# Reading a Mixed-Charge Surface: An Antibody Fv Against a Rossmann Fold Domain

The target is the SpnB-like Rossmann fold domain-containing protein from Actinoplanes sp. DH11, and the binder is an antibody Fv made of VH and VL. The site poses a chemical problem. A helix offers small apolar side chains, but acidic and basic residues sit among them, and a strand edge and a charged loop lie alongside. A binder must bury grease without stranding charge.

The structures and binding effects described here were all computed, and none has been tested by experiment.

Target sequence: LYEVQLLPAAAVEPIGDVDLVEVGGDPDVHVATSVVLARLQEALLTDRRLVVVTRGEDLALAAVRGLVRSAQSEHPGRFVLVDT

Starting design: VH: EVQLVESGPALVKPTQTLTLTCSFSGFSLNTDDIDLSWIRQPPGKALEWLALINLAPGVKYITYSSSLKTRLTISKDTSKSQVVLTMTNMDPVDTATYYCARLIFTYGDLIAFYDLWGRGTLVTVSS VL: QPVLTQPPSASGTPGQRVTISCSGSSSNMEKTSISWYQQVPGTAPKLLIYGNNKRPSGVPDRFSGSKSATSASLAISGLQSEDEADYYCAARDRSSRDRIVFGGGTKLTVL

This is the structural model for those sequences.
Amino acid sequence: LYEVQLLPAAAVEPIGDVDLVEVGGDPDVHVATSVVLARLQEALLTDRRLVVVTRGEDLALAAVRGLVRSAQSEHPGRFVLVDT
Amino acid sequence: EVQLVESGPALVKPTQTLTLTCSFSGFSLNTDDIDLSWIRQPPGKALEWLALINLAPGVKYITYSSSLKTRLTISKDTSKSQVVLTMTNMDPVDTATYYCARLIFTYGDLIAFYDLWGRGTLVTVSS
Amino acid sequence: QPVLTQPPSASGTPGQRVTISCSGSSSNMEKTSISWYQQVPGTAPKLLIYGNNKRPSGVPDRFSGSKSATSASLAISGLQSEDEADYYCAARDRSSRDRIVFGGGTKLTVL
């Protein structure tokens, strides 16, 4: 019944200042990955952070999640993946 | 033929909500990353960007003018080839010609520009 | 306050070369590309220049663009009476991926 509140200062970011892209609905895999890749590249070039939200279990959404996780590994602290 | 056509009321009373529709045609949404913006121009004044939406089906990517964001909502219906802008609490200073425009964006070199504009629709907010 | 500053007016006589400036901070200009739009009174804007210096099909080669670290210029050579219009520069706001910010516009008068 014990909770430890661990809020590192570097891990807490203002939500209102990040870019957001949401993908869902059974998208075409080529379109979904292209749109997300473009937003990832733009975020890197403009020193912005990006939140990617995927909604659903489609194979195209699984591809998007894999792409974002690879980007997170390459660029720690730049991207957030929210799987719903 | 690639086209953008704005539609909406010519006259709005103060405090009312404005709804504008941009109808687009000739776009390939399944293969292209296309953004569409609303831009307004008060009579004799400069262009002012309002909002942007990505047109890809199943994608939600939207940005708003920071000064107007609490008054603006942009949405799309790709099955109807339409983008809709609403602006709440209209005031006489919001009298302007409202344009929709297609943004072309190339990644890597960060080239962005509006290559296609609608003819615009004048919205007058009565005093 | 606009990120991009243009002179409010410019003028020239037919046949002359006119330059319209567009300036911003080095942090806003260095990583962006500039586009230019012509607006004849009563009409929608029309793209003249993109990517700092590229002309779309149908724009005469007497229109040219250039960019440095803090400024961009539109040059119109061989000025003609139909060039009388408003001219806007635009750049991507570095804080927003797809947002374009417009300059205040320059009214060009052909004397």
């Amino acid at each position: 019944l014990y909770e430890v509140q661990l809020l590192p200062a570097a891990a807490v970011e203002p939500i209102g200042d990040v870019d957001l892209v949401e993908v869902g609905g059974d998208p075409d895999v080529h379109v979904a990955t292209s749109v997300v890749l473009a937003r990832l590249q733009e975020a890197l070039l403009t020193d912005r952070r990006l939140v990617v939200v995927t909604r659903g279990e489609d194979l195209a959404l699984a591809a998007v999640r894999g792409l974002v996780r690879s980007a997170q590994s390459e660029h720690p602290g730049r991207f957030v993946l929210v799987d719903t | 033929e690639v086209q953008l056509v704005e539609s909406g009321p010519a006259l709005v009373k103060p405090t009312q909500t404005l709804t504008l529709t941009c109808s687009f045609s000739g776009f390939s949404l399944n293969t292209d990353d296309i953004d569409l913006s609303w831009i307004r121009q008060p009579p004799g004044k400069a262009l002012e960007w309002l909002a942007l939406i990505n047109l890809a089906p199943g994608v939600k990517y939207i940005t708003y003018s920071s000064s107007l964001k609490t008054r603006l909502t942009i949405s799309k219906d790709t099955s109807k080839s339409q983008v809709v802008l609403t602006m709440t609490n209209m005031d006489p200073v919001d009298t302007a010609t409202y344009y929709c425009a297609r943004l072309i964006f190339t990644y890597g070199d960060l080239i962005a520009f509006y290559d296609l504009w609608g003819r615009g629709t004048l919205v007058t907010v009565s005093s | 306050q606009p990120v991009l500053t243009q002179p409010p007016s410019a003028s020239g006589t037919p046949g002359q070369r006119v330059t319209i400036s567009c300036s911003g901070s080095s942090s806003n200009m260095e990583k962006t590309s500039i586009s230019w739009y012509q607006q004849v009174p009563g009409t929608a804007p029309k793209l003249l220049i993109y990517g700092n210096n590229k002309r779309p099909s149908g724009v005469p080669d007497r229109f040219s663009g250039s960019k440095s670290a803090t400024s961009a210029s539109l040059a119109i050579s061989g000025l003609q009476s139909e060039d009388e219009a408003d001219y806007y520069c635009a750049a991507r706001d570095r804080s927003s991926r797809d947002r374009i910010v417009f300059g205040g516009g320059t009214k060009l008068t052909v004397l």

Numbering runs sequentially along each chain. In the starting model, VH Asp33 and Asp35 paired with target Arg39, VH Val59 packed on Val35, and VH Gly58 and Lys60 made backbone hydrogen bonds to the strand residues' end of the site, at Gly24 and Glu22. VL Arg92 and Arg94 formed salt bridges with Glu42 and Asp47.

## 1. VH N54R

The first design carried one swap in CDR-H2, N54R, and it was predicted to be very harmful. Asn54 had only grazed target Arg39; with arginine there, the model found no convincing way to dock. Bringing a second positive charge towards Arg39 probably caused repulsion. The starting design remained the best so far.

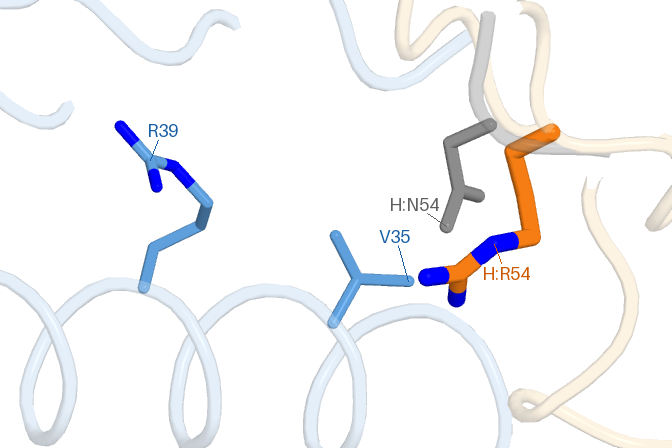
VH N54R near target Val35 and Arg39, with the old side chain in gray, the new one in orange and the target in blue. Dashes in these pictures mark polar contacts in a single prediction; only those that persist from model to model count as bonds in the text.

## 2. VH N54L with VL R97Y

Next came N54L in CDR-H2 and R97Y in CDR-L3. The pair was predicted to diminish binding, so it was dropped. Leu54 packed on target Val35, and Tyr97 packed on Asp17 and Arg48, where Arg97 had made only slight contact with Arg48. Both positions gained contact, so the contacts do not explain the loss, nor do they show which swap was responsible.

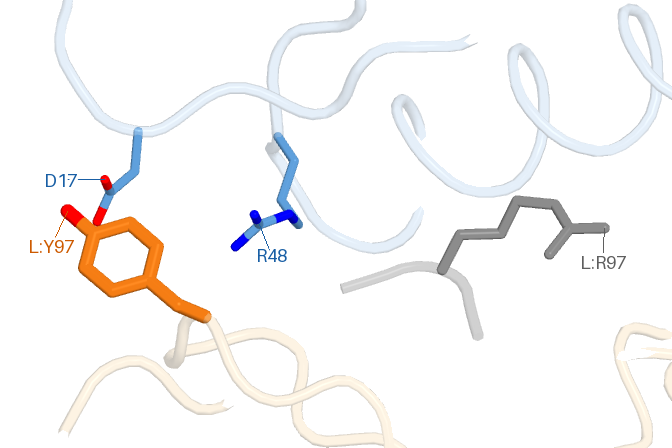
VL R97Y near target Asp17 and Arg48, with the old binder laid onto the new pose.

## 3. VH D33V

A single CDR-H1 swap, D33V, was predicted to boost binding and became the best design so far. Asp33 had packed on target Val35 and paired with Arg39. Val33 gave up that salt bridge and packed on Ser34 and Ala38, while VL Arg97 gained a salt bridge with Asp19. An apolar side chain probably suits this small-residue face of the helix better than a charged one.

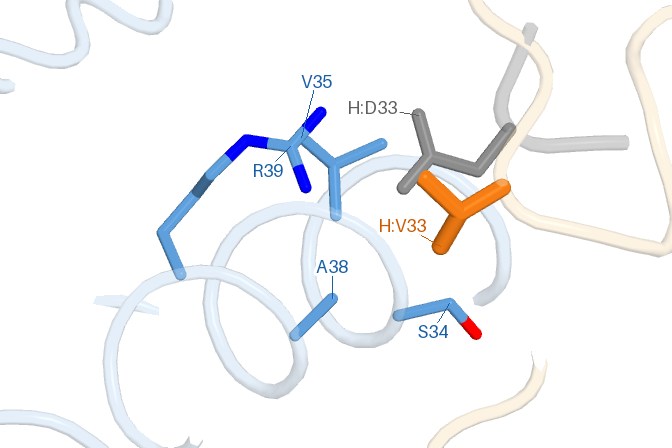
VH D33V near target Ser34, Val35, Ala38 and Arg39.

## 4. VH N30F with VH Y61L

With Val33 kept, this design added N30F in CDR-H1 and Y61L in CDR-H2. The modelled interface deteriorated badly, and neither swap was kept. Phe30 packed on target Asp28 and Val31, the latter barely touched by Asn30. Leu61 still packed on Val21 and Arg39, but Val33 lost Ala38. Losing the aromatic ring at 61 may have hurt, though the two swaps cannot be separated.

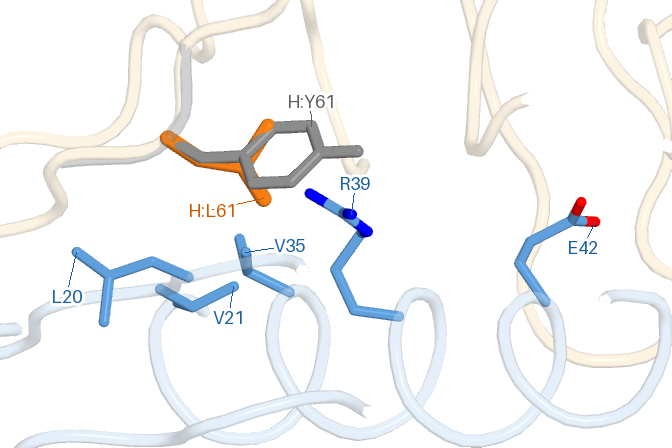
VH Y61L near target Leu20, Val21, Val35, Arg39 and Glu42.

## 5. VH V59Y with VL R97S

V59Y in CDR-H2 was joined by R97S in CDR-L3, and a large predicted loss followed; both were discarded. Tyr59 packed on target Val21, Val23 and Val35 and hydrogen-bonded to Arg39, more than Val59 had managed. Ser97 barely met Arg48, whereas Arg97 had paired with Asp19 and hydrogen-bonded to the backbone of Gly16 and Val18. Tyrosine's extra bulk may have cost more than its contacts returned, but the pairing leaves that open.

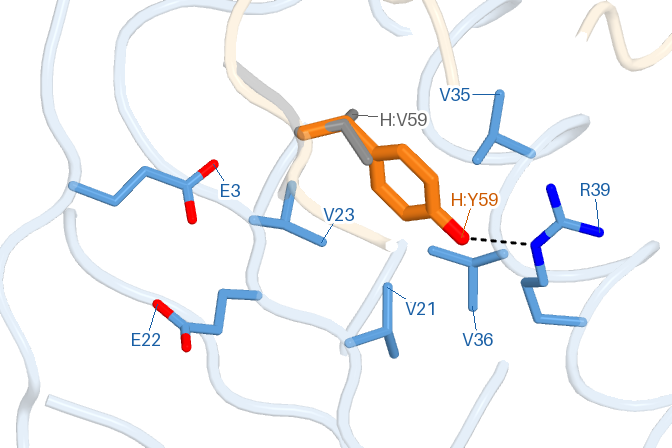
VH V59Y near target Glu3, Val21, Glu22, Val23, Val35, Val36 and Arg39.

## 6. VH N54D with VH I111P

Two heavy-chain swaps came together here: N54D in CDR-H2 and I111P in CDR-H3. The design ranked higher, and both were carried forward. Asn54 had been packing on target Val35; Asp54 formed a salt bridge with Arg39, a natural match of opposite charges. Position 111 had no steady target contact before or after. The backbone of VL Ser96 also gained a hydrogen bond to Arg48. The new charge pair is a plausible source of the gain, but proline's share is unknown.

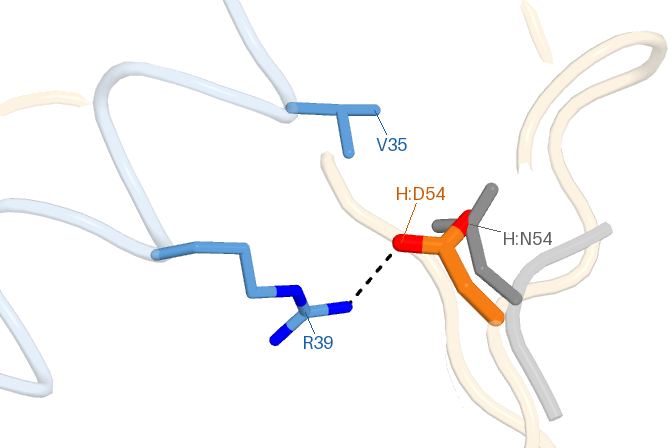
VH N54D near target Val35 and Arg39.

## 7. VH K60G with VL R99H

K60G in CDR-H2 and R99H in CDR-L3 were predicted to be harmful together, and the best design so far stood. Gly60 kept the backbone pairing with target Glu22 but lost the lysine side chain's packing there. His99 hydrogen-bonded to Glu42, replacing arginine's salt bridges with Asp19 and Glu42. Weaker positive charge beside acidic residues probably contributed, though the split between the swaps is unknown.

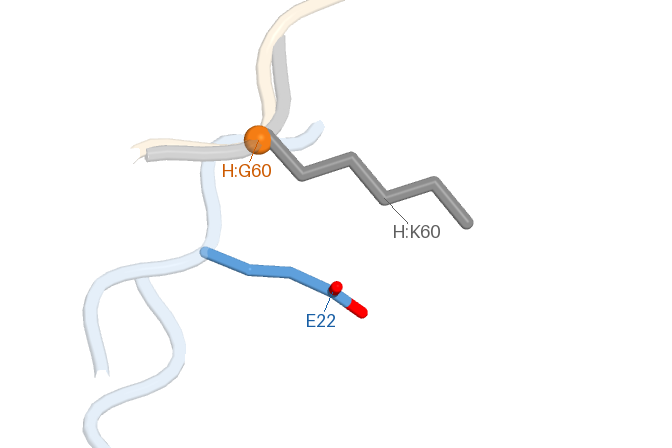
VH K60G near target Glu22.

## 8. VH V59D with VH Y107R

This design paired V59D in CDR-H2 with Y107R in CDR-H3. It ranked far lower and was set aside, with no trustworthy docking for either new residue. Val59 had packed on target Val35, while Tyr107 had only brushed Leu37. Placing a charged aspartate against apolar Val35 is one likely cost, but arginine at 107 may also have contributed.

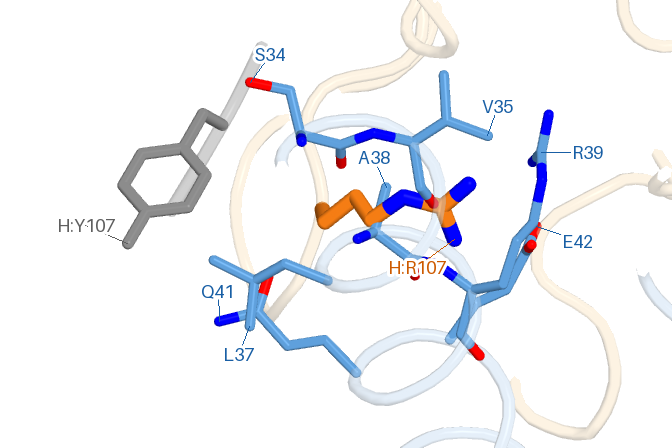
VH Y107R near target Ser34, Val35, Leu37, Ala38, Arg39, Gln41 and Glu42, with the variant laid onto the earlier design's pose.

## 9. VH D54P with VL R97S

D54P in CDR-H2 went in alongside R97S in CDR-L3, and the combination was predicted to be very harmful. Neither was kept. Pro54 only skimmed target Arg39, so the salt bridge was gone. Ser97 brushed Arg48 where Arg97 had packed on Asp17. Elsewhere, VL Arg92 lost its salt bridge with Glu42 and sat near like-charged Arg48. Removing the negative charge at 54 is a probable cause, though not an isolated one.

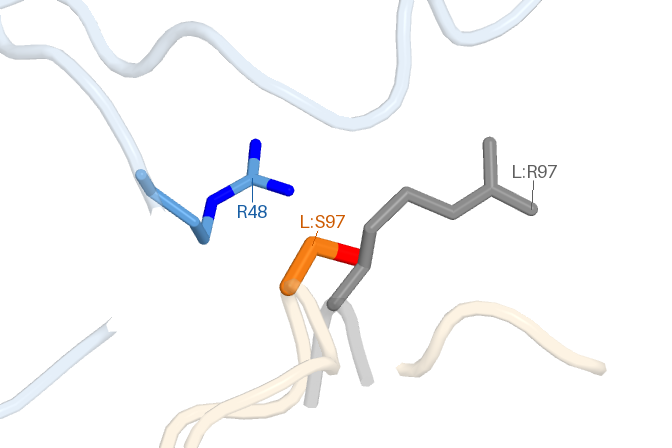
VL R97S near target Arg48, with the old binder laid onto the new pose.

## 10. VH D54L with VH K60D

Both swaps in this design, D54L and K60D, fell in CDR-H2. A large predicted loss resulted, and neither was carried forward. The binder settled in a different pose: Leu54 packed on target Val29 and Thr33 instead of pairing with Arg39, and Asp60 had no steady contact where Lys60 had met Glu22. Together the swaps removed a charge that suited Arg39 and put one near Glu22 that did not, which probably disfavored the original pose.

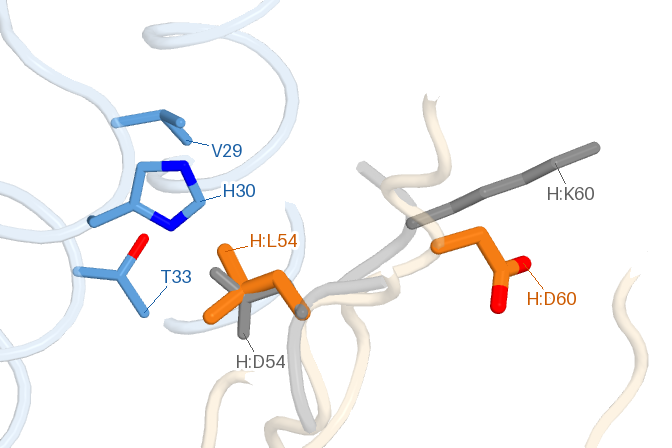
VH D54L and K60D near target Val29, His30 and Thr33, with the old binder laid onto the new pose.

## 11. VH D54T with VH V59K

Here D54T and V59K, again both in CDR-H2, were predicted to diminish binding severely, and the design was dropped. No credible docking emerged. Before the swaps, Asp54 had paired with target Arg39 and Val59 had packed on Val35. Threonine carries no charge to answer Arg39, and lysine is a poor match for an apolar neighbor; either could have done the damage.

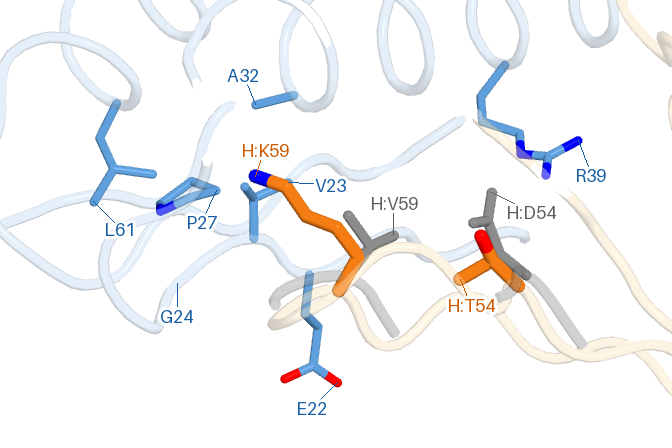
VH V59K and D54T near target Glu22, Val23, Gly24, Pro27, Ala32, Arg39 and Leu61, with the variant laid onto the earlier design's pose.

## 12. VH F105H with VL R97N

F105H in CDR-H3 and R97N in CDR-L3 made no real difference to the prediction, so the best design so far was unchanged. Phe105 had packed on target Ala38; His105 hydrogen-bonded to Arg39 and Glu42 instead. Asn97 exchanged packing on Asp17 for packing and a hydrogen bond at Arg48, while the backbone hydrogen bond from VL Ser96 to Arg48 disappeared. Polar gains and lost contacts may have roughly cancelled.

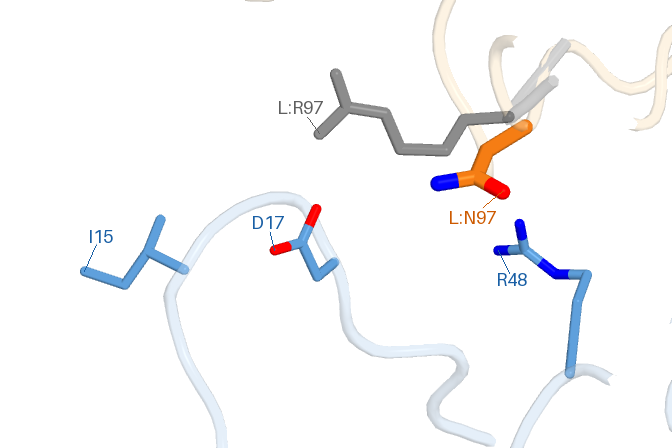
VL R97N near target Ile15, Asp17 and Arg48.

## 13. VH L103R with VL R97S

L103R in CDR-H3 was combined with R97S in CDR-L3. The modelled interface improved, and both swaps were kept. Leu103 had no steady target contact; Arg103 formed a salt bridge with target Glu42, despite lying near like-charged Arg39. Ser97 barely touched Arg48, giving up arginine's packing on Asp17. The pose shifted, and VL Arg94 gained a backbone pairing with Asp47 as VL Arg99 lost its salt bridge with Glu42. The contacts do not reveal which swap mattered.

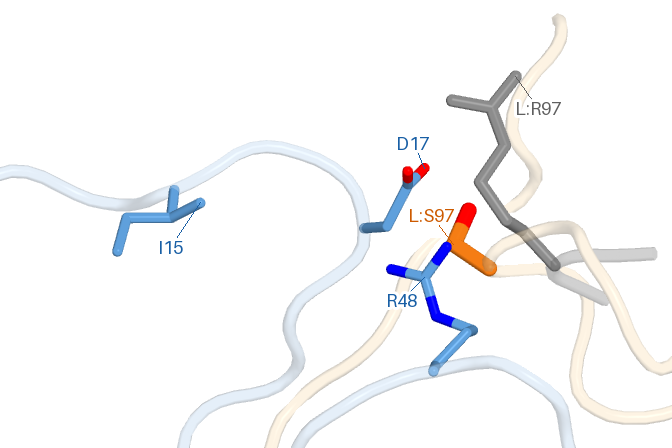
VL R97S near target Ile15, Asp17 and Arg48.

## 14. VH R103G

One CDR-H3 swap, R103G, was predicted to be harmless, but it brought no gain and was not adopted. Gly103 lost the salt bridge with target Glu42 and also the uneasy closeness to Arg39; those two effects may have offset each other. The pose shifted again: the backbone of VH Ala112 hydrogen-bonded to Glu42, while VL Arg99 lost its salt bridge with Asp19.

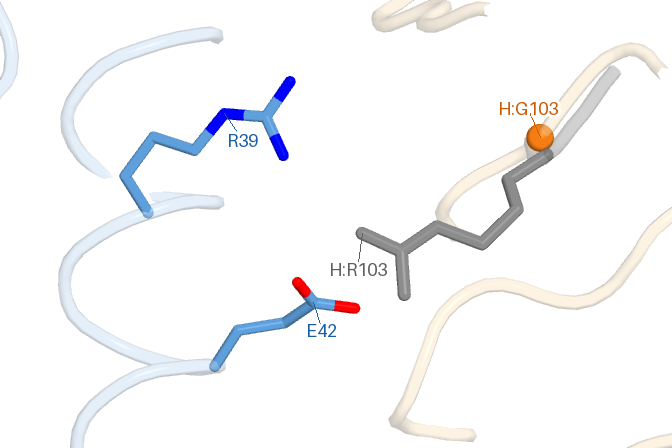
VH R103G near target Arg39 and Glu42.

## 15. VH Y61F with VL S97T

Y61F in CDR-H2 and S97T in CDR-L3 left the predicted ranking about level, and Tyr61 and Ser97 stayed. Phe61 kept the packing on target Val21 and Arg39 and added Leu20. Thr97 packed on Arg48, which Ser97 had barely touched, but VL Arg94 lost its backbone pairing with Asp47. At 61, the aromatic ring probably matters more than the hydroxyl.

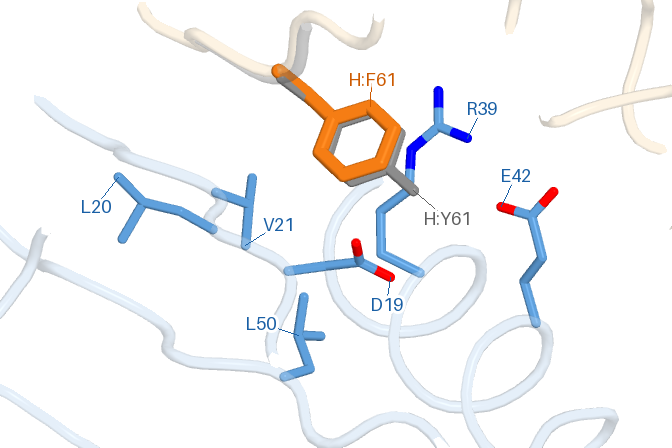
VH Y61F near target Asp19, Leu20, Val21, Arg39, Glu42 and Leu50.

## 16. VH Y61E with VH F105Y

With Y61E in CDR-H2 and F105Y in CDR-H3, the design ranked lower and was rejected. Glu61 still packed on target Val21 and Arg39 and added a salt bridge with Arg39. Yet the pose shifted, and VH Asp35 and Asp54 both lost their salt bridges with that arginine. Tyr105 kept Ala38 but no longer packed on Arg39 or Glu42. A third acid probably competed for an arginine already well served.

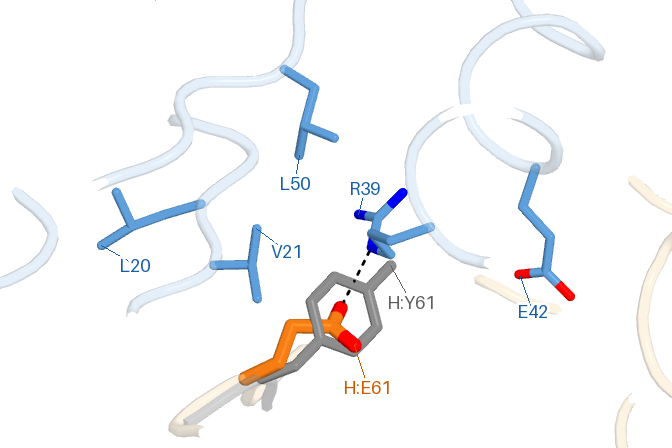
VH Y61E near target Leu20, Val21, Arg39, Glu42 and Leu50.

## 17. VL S97D

The lone CDR-L3 swap S97D was predicted to be neutral, and serine was retained. Asp97 formed a salt bridge with target Arg48, which Ser97 had barely touched, but it also lay close to like-charged Asp17. That repulsion may have spent what the new attraction earned. VL Arg94 meanwhile traded its backbone pairing with Asp47 for a side-chain hydrogen bond to the backbone of Leu45.

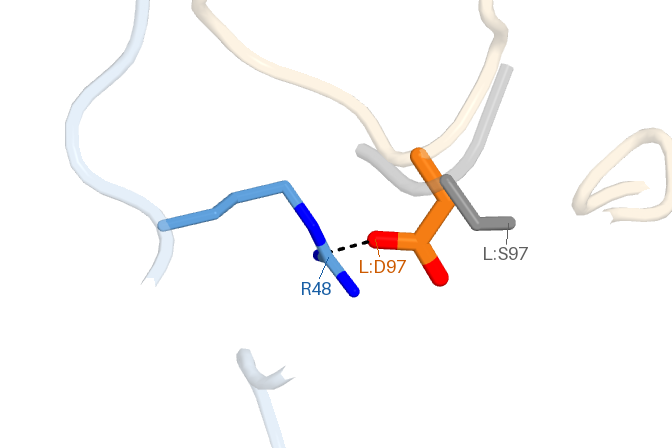
VL S97D near target Arg48.

## 18. VH G58R with VL S95G

G58R in CDR-H2 and S95G in CDR-L3 produced no meaningful predicted change, and neither was adopted. Arg58 kept glycine's backbone pairing with target Gly24, and its side chain added a hydrogen bond to the backbone of Gly25 and packing on Gly25 and Pro27. Gly95 lost the backbone hydrogen bond that Ser95 had made to Arg48. The gain on one chain may have balanced the loss on the other.

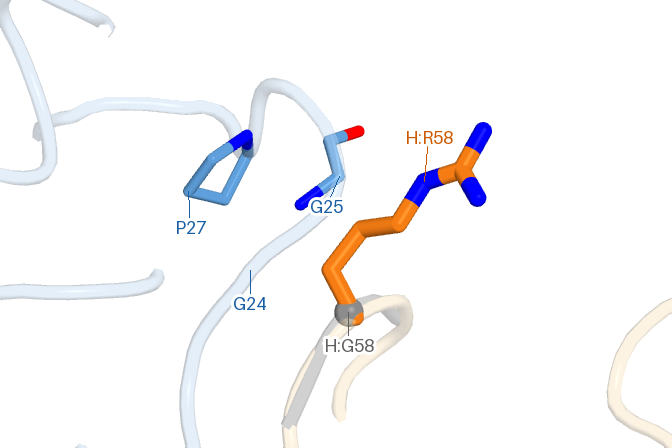
VH G58R near target Gly24, Gly25 and Pro27.

## The design that stood at the end

The overall best was the design from the thirteenth round, carrying VH D33V, N54D, L103R and I111P with VL R97S. It showed a large predicted gain over the start, with a confidently modelled interface.

Final design: VH: EVQLVESGPALVKPTQTLTLTCSFSGFSLNTDVIDLSWIRQPPGKALEWLALIDLAPGVKYITYSSSLKTRLTISKDTSKSQVVLTMTNMDPVDTATYYCARRIFTYGDLPAFYDLWGRGTLVTVSS VL: QPVLTQPPSASGTPGQRVTISCSGSSSNMEKTSISWYQQVPGTAPKLLIYGNNKRPSGVPDRFSGSKSATSASLAISGLQSEDEADYYCAARDRSSSDRIVFGGGTKLTVL

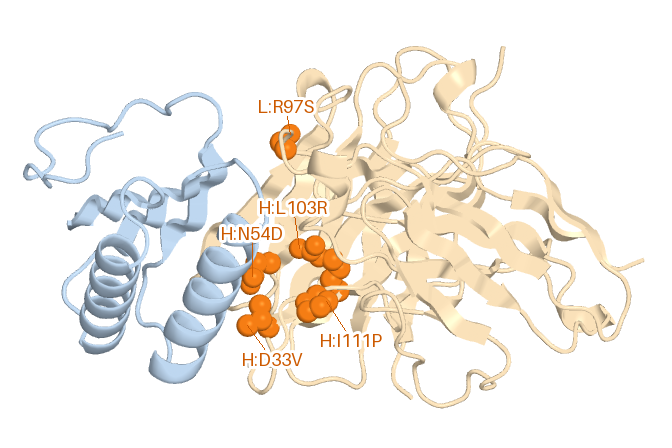
The whole final complex, with the target in pale blue, the binder in pale orange and the side chains that differ from the start as orange spheres.

## What this target wants from a binder

The predictions favor a VH that answers target Arg39 with acid and the helix with apolar side chains. Asp54 was the preferred partner for Arg39: arginine there was very harmful on its own, and every design that replaced the aspartate lost, though always with a second swap. Asp35 also paired with Arg39 but was never varied. More acid is not automatically better, as the design with Glu61 suggested.

Valine suited position 33, the clearest single-swap gain. At 59, valine's modest apolar side chain packed on Val35, and designs with tyrosine, aspartate or lysine all fell far back, each with a partner swap. Position 61 favored an aromatic ring, and Lys60 looked worth keeping beside Glu22.

On VL, the arginines at 92, 94 and 99 faced Glu42, Asp47 and Asp19. Only Arg99 was tested, in a losing pair, so keeping them is a cautious choice. Position 97 was forgiving once serine was in place, and Arg103 of VH could become glycine without a predicted penalty. What to avoid is positive charge at VH 54, charge or bulk at VH 59, and the assumption that more contacts mean a better design.